Design review: a minibinder for an Acidobacteriaceae response regulator

The binder covers a surface of this Acidobacteriaceae response regulator where a helix bearing two tryptophans and a leucine runs into an acidic loop and strand. The binder is 74 residues long and meets this surface with helices 3 and 4 and the loop between them. All structures and outcomes here are predicted by a model, and none is measured.

Target sequence: MQTEKPAGTVIFVSNRRPGATVAQEVAACGLALQWARTIRGAIDFVNLADEKTVIATELAMADGNWRDLVERMQSIDISVPIVLTTPSSTAELWWDALEYGIDDILPEHLIASRLCQLLKQGTS

Starting binder: GMRELNAAIDEMIEYFGKKGSDDARRVVELLRELKAAPGKKERQLEIFIQIFRLAGRDEEGREYLLRILRAIMQ

Residues numbered up to 74 below belong to the binder, and those with higher numbers belong to the target. Each design is made from, and compared with, the running best, which at first is the starting binder.

1. R53D replaces a helix 3 arginine that forms a salt bridge with target D104, hydrogen-bonds to the I105 backbone and touches L106. Computed binding drops sharply. The model cannot place the binder reliably, probably because an attraction to D104 has become a repulsion.

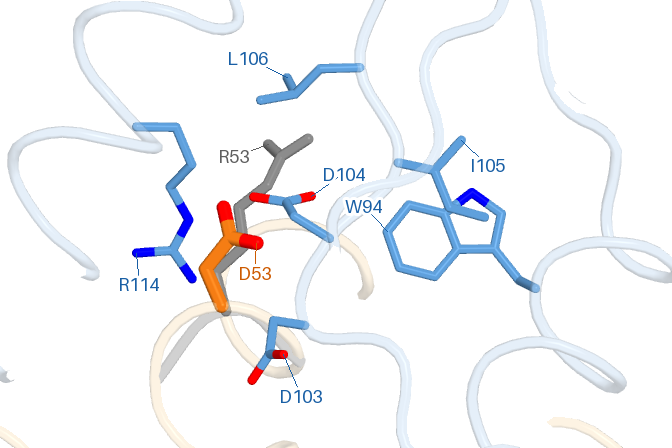
R53D laid onto the earlier pose near target D104, I105 and L106, with the old side chain gray, the new one orange and target residues blue. Only one of the repeated predictions is pictured each time, with dashes for its possible hydrogen bonds; the text counts only contacts that most of the models share.

2. F52A removes a helix 3 ring that rests against target W94, L98 and D103. The design ranks about the same and is not kept. Alanine touches only W94, while binder F48 loses W94 and R62 loses its hydrogen bond to the I102 backbone. The contacts do not explain why these losses are tolerated.

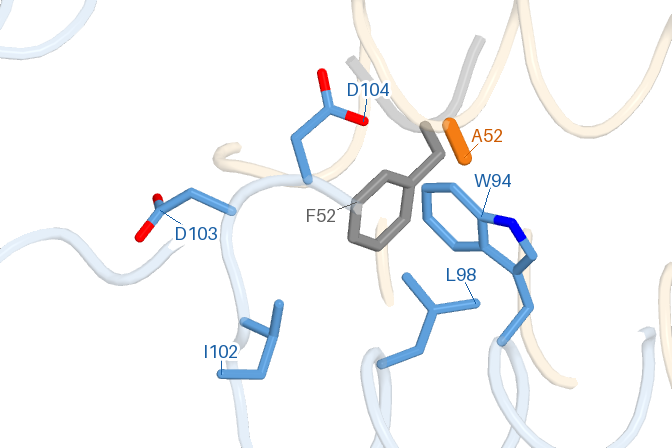
F52A beside target W94, L98 and D103.

3. M73V shortens a helix 4 side chain that spans target A91, E92 and W95. Predicted affinity is lower. Valine only grazes A91, which suggests that the position needs methionine's reach.

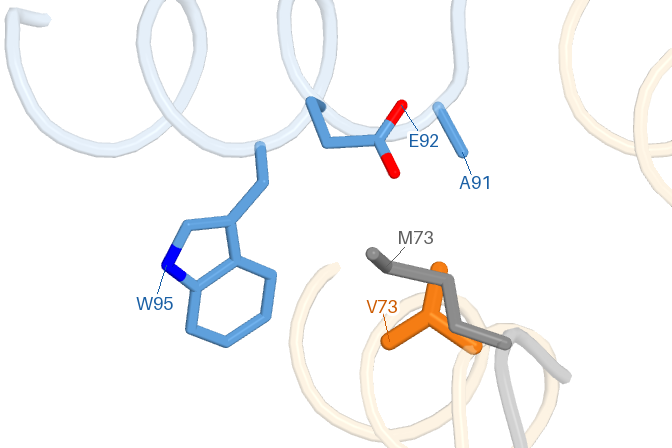
M73V with target A91, E92 and W95.

4. F52D and L65A change the ring facing target W94, L98 and D103 and a helix 4 leucine with no lasting target contact. The pair ranks far lower, and the binder's placement becomes uncertain. A carboxylate beside D103 may be unfavorable, or losing the leucine may loosen the binder's fold; the effects cannot be separated.

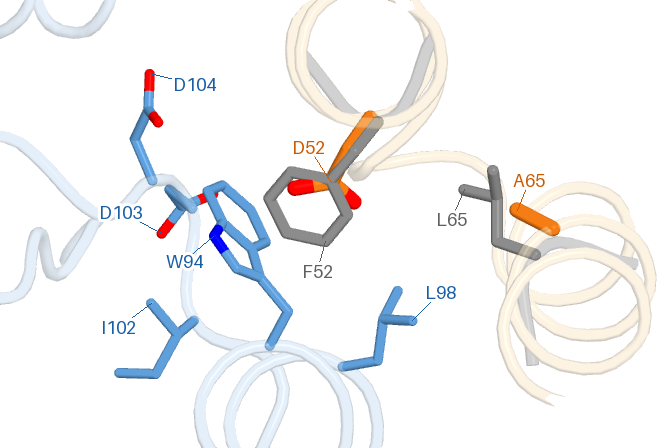
The F52D and L65A variant laid onto the earlier pose, near target W94, L98 and D103.

5. L66R puts a charge on helix 4 where leucine touches target W95 and L98. Computed binding rises sharply, and this becomes the running best. Arginine stays against W95 and adds a salt bridge to E99, so it appears to suit a spot where nonpolar surface borders an acid.

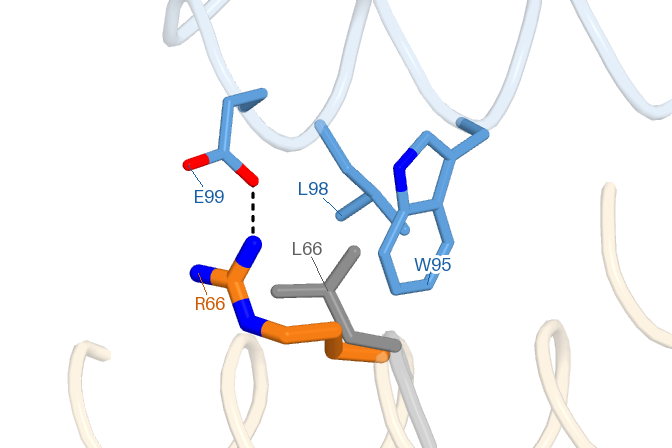
L66R with target W95, L98 and E99.

6. F52K exchanges the ring against target W94, L98 and D103 for lysine. Predicted affinity is essentially unchanged, and F52 stays. The binder takes a different pose, with lysine touching W95 and L98 and pairing with E99. That salt bridge may offset the loss of the ring.

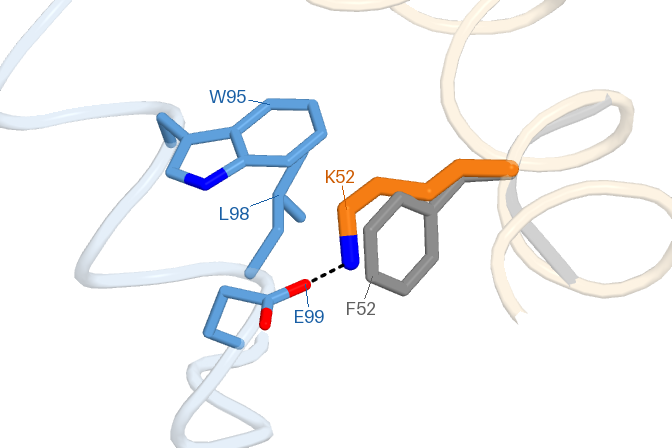
F52K near target W95, L98 and E99, with the old binder laid onto the new pose.

7. R53V removes the arginine that pairs with target D104 and bonds to the I105 backbone. By the model, this design is less likely to bind. Valine finds no stable contact and the binder sits differently, suggesting that the arginine helps hold helix 3 at the target's strand.

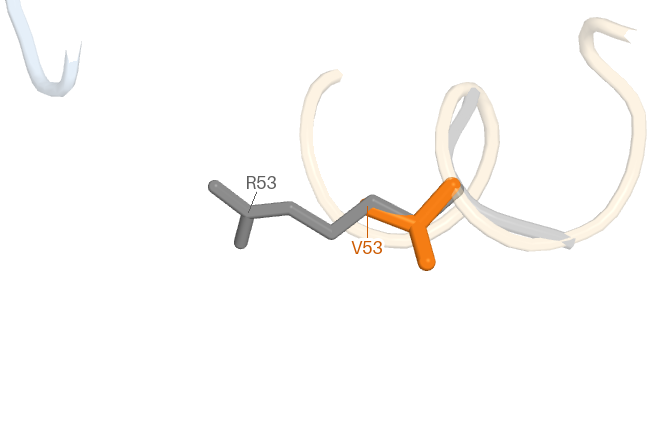
R53V with the old binder laid onto the new pose and no target residue near enough to draw.

8. R66V replaces the arginine that lies along target W95 and pairs with E99. The design ranks lower. Valine still touches W95 but cannot form the salt bridge, which supports the charge pair as the source of arginine's advantage over leucine.

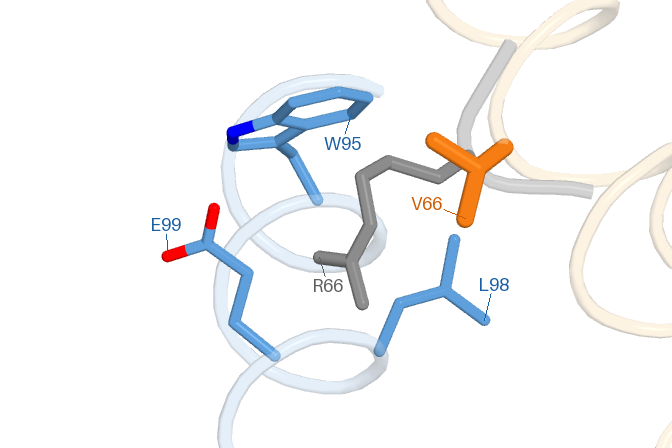
R66V beside target W95, L98 and E99.

9. R57P changes the loop arginine that forms a salt bridge with target D103. Predicted affinity is much lower. Proline makes no lasting contact, binder R62 lets go of L98, and R66 leaves W95. Besides removing the charge, proline may constrain the loop and disturb helix 4.

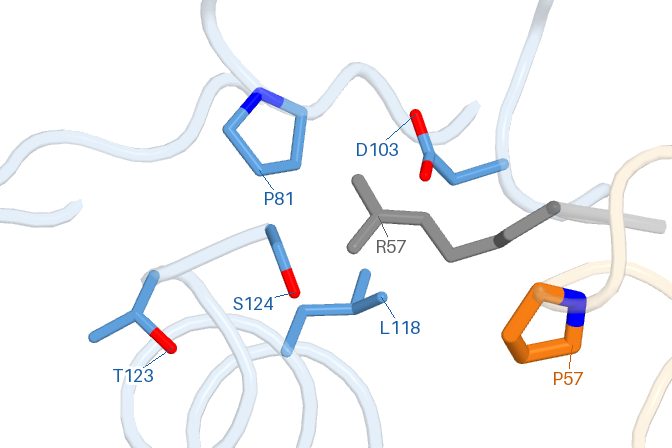
R57P with target P81 and D103.

10. L69R swaps a helix 4 leucine nestled against target W94, W95 and L98. Computed binding falls steeply. Arginine keeps W95 and L98 but loses W94; binder F48 moves from W94 to W95, and R62 and R66 lose nonpolar contacts. A charge probably fits poorly in the middle of this hydrophobic patch.

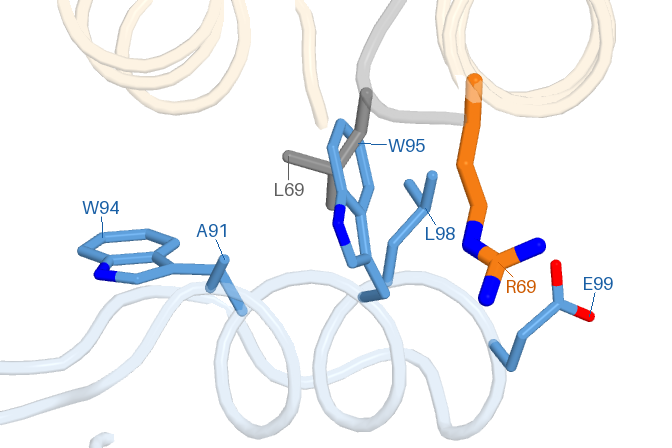
L69R among target W94, W95 and L98.

11. F52R puts arginine in place of the ring on target W94, L98 and D103. It ranks lower. Arginine touches L98 and hydrogen-bonds to the G101 and I102 backbones, but the pose shifts. Binder L45 and R57 gain contacts, while F48 leaves W94 and R53 and R62 lose bonds to the target backbone. The losses seem to outweigh the gains.

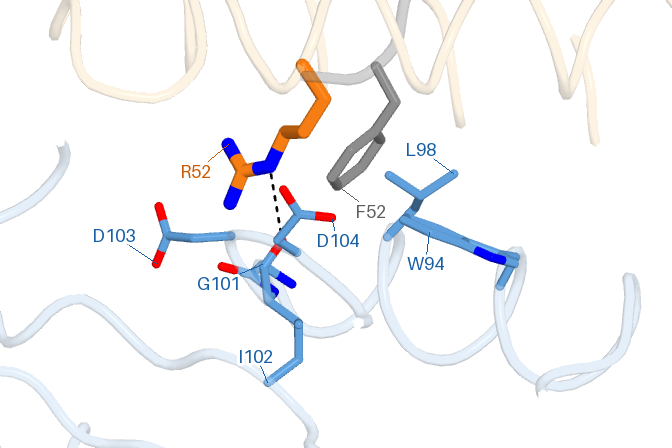
F52R near target L98, G101 and I102.

12. G56H adds a side chain at the end of helix 3, where glycine has no regular target contact. Predicted affinity is higher, and the swap is carried forward. Histidine leans on target D103 and hydrogen-bonds to it, which apparently more than repays binder R62's lost packing against L98.

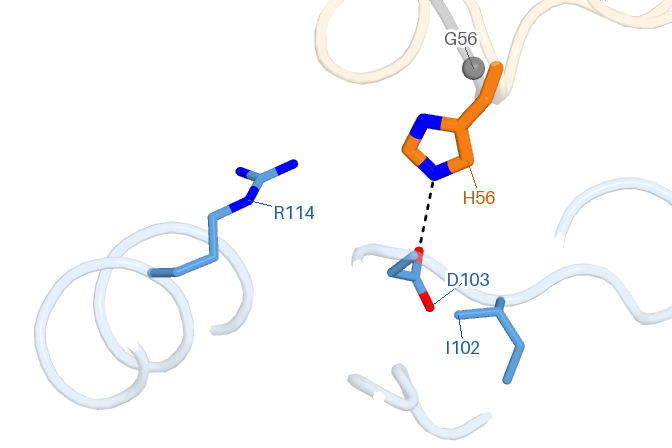
G56H with target I102, D103 and R114.

13. F48V shrinks a helix 3 residue that touches target W94. The model makes this design far less likely to bind. Valine falls short of the target, and new contacts elsewhere (binder L45 with T90, R62 with L98, R66 with W95) do not compensate. The ring may both cover W94 and support the binder's own packing.

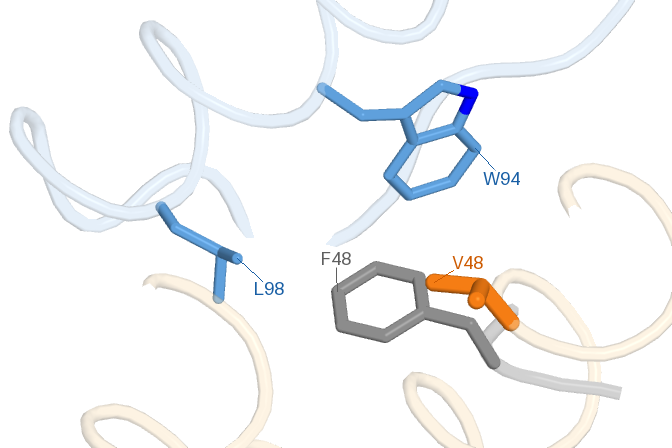
F48V beside target W94 and L98.

14. F52K, now alongside binder H56, again removes the ring from target W94, L98 and D103. The design ranks far lower, and the model settles on no dependable pose. Since the same swap is neutral in design 6, H56 may be incompatible with the alternative pose seen there.

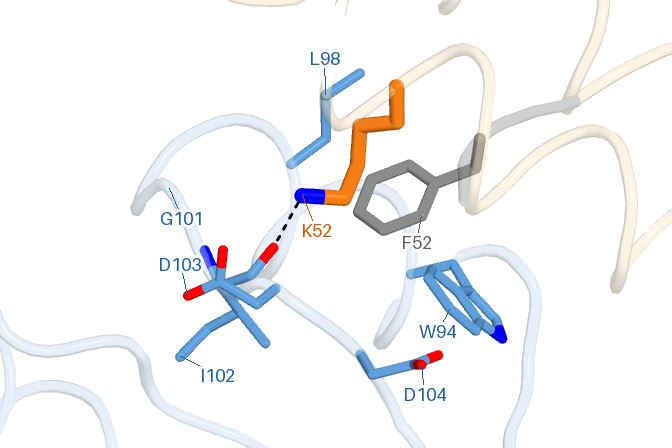
F52K with target W94, L98 and D103.

15. M73L replaces the methionine lying across target A91, E92 and W95. Computed binding goes down. Leucine retains only A91, and binder R66 loses its salt bridge to E99. As with valine, a branched side chain seems unable to stand in for a longer, flexible one.

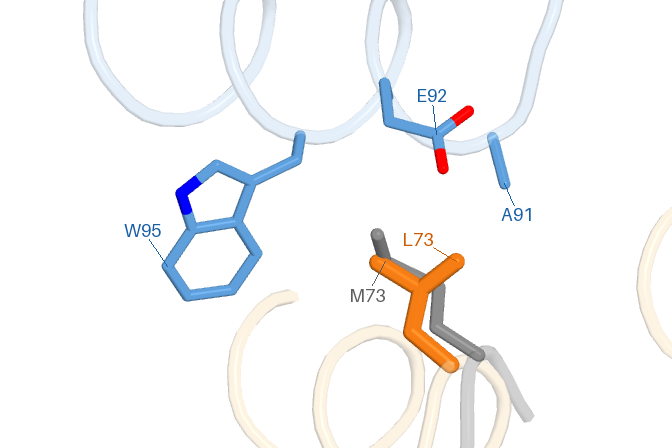
M73L near target A91, E92 and W95.

16. I49E and R66M alter a helix 3 contact with target W94 and the arginine that touches W95 and L98 and pairs with E99. Predicted affinity is far lower. Glutamate still touches W94 and adds a hydrogen bond to it, while methionine keeps W95 and L98 without the salt bridge. The lost charge pair, the cost of partly burying an acid, or both could be responsible.

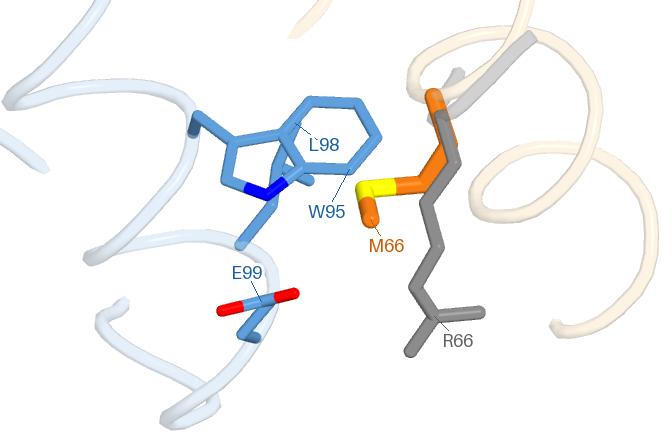
R66M with target W95, L98 and E99.

17. R53N puts a short, neutral amide where arginine pairs with target D104, close to the like charge of R114. Computed binding goes down a long way. Asparagine holds no contact, and the pose shifts, taking binder F52 off W94 and D103 and onto W95. Reaching D104 appears to matter more than relieving any repulsion from R114.

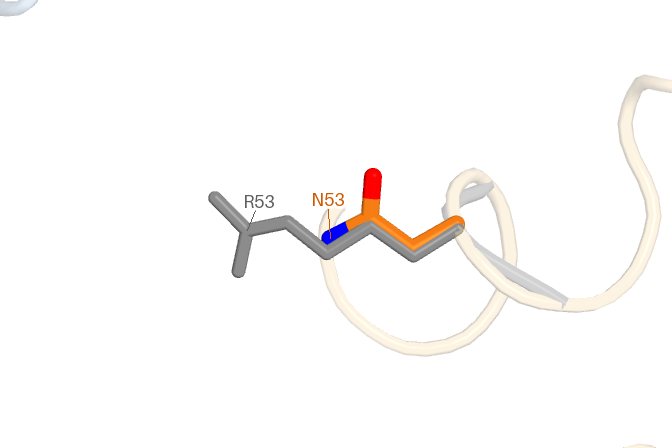
R53N with the old binder laid onto the new pose and no target residue within drawing distance.

18. F52Y and H56I change the ring on target W94, L98 and D103 and the histidine bonded to D103. The design ranks higher and becomes the running best. Tyrosine keeps the ring's contacts, adds I102 and hydrogen-bonds to its backbone, while isoleucine only brushes L98, I102 and D103. Binder R53 and R62 gain backbone-mediated hydrogen bonds with R114 and E99, respectively. The hydroxyl is a plausible contributor, but neither swap is tested alone.

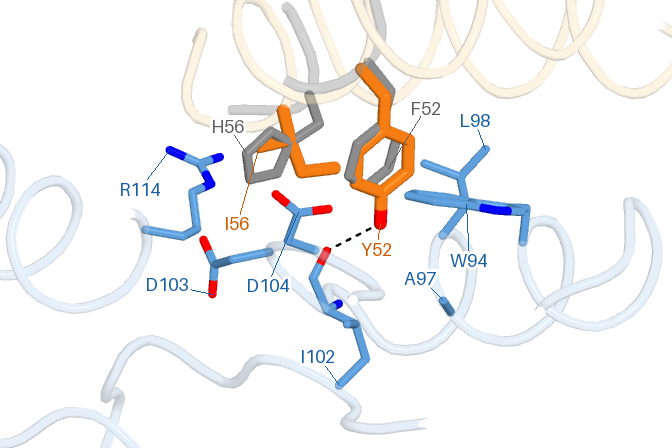
F52Y and H56I with target W94, L98, I102 and D103.

19. R62E and L69F replace a helix 4 arginine bonded to the backbone of target L98 and E99 and the leucine against W94 and W95. By the model, the pair is less likely to bind. Glutamate merely skims L98; phenylalanine keeps both tryptophans and adds A91, but binder M73 loses E92 and W95. Glutamate cannot donate arginine's hydrogen bonds and the ring may crowd M73, so either swap could carry the cost.

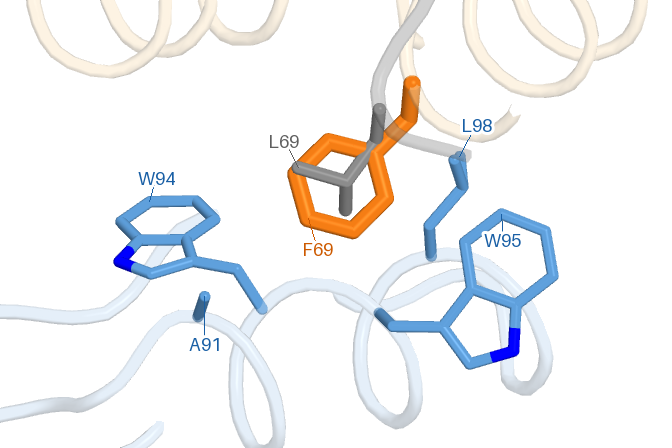
L69F beside target A91, W94 and W95.

The best overall is design 18, which ranks far higher than the start and has a confidently predicted interface. It differs from the starting binder by F52Y, G56I and L66R.

Final binder: GMRELNAAIDEMIEYFGKKGSDDARRVVELLRELKAAPGKKERQLEIFIQIYRLAIRDEEGREYLRRILRAIMQ

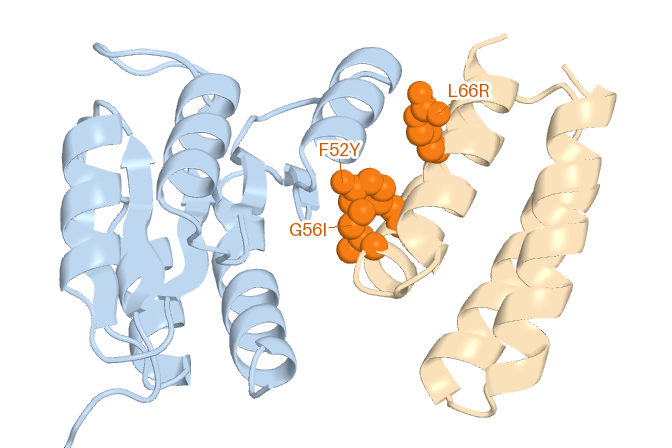
The final complex, with the target pale blue, the binder pale orange and the changed side chains Y52, I56 and R66 as orange spheres.

The predictions favor a binder that covers target W94, W95 and L98 with nonpolar side chains and meets the surrounding acids with arginines. The nonpolar cover comes from binder I49, L69 and an aromatic ring at 52, with M73 stretching across A91, E92 and W95. Phenylalanine is strongly preferred to valine at 48, although it makes no regular target contact in the final model. Around this center, binder R53 pairs with D104, R57 with D103 and R66 with E99, while R62 bonds to the backbone at the end of the target helix. Tyrosine at 52 with isoleucine at 56 is the best combination tried at those positions.

The predictions disfavor shorter or uncharged replacements for the salt-bridging arginines, proline at 57, arginine at 69 and branched side chains at 73. Position 52 tolerates alanine in the starting binder, but a charge there never improves the ranking and comes with a changed or uncertain pose. Acids at 49 and 62 are also suspect, though each is seen only alongside another swap.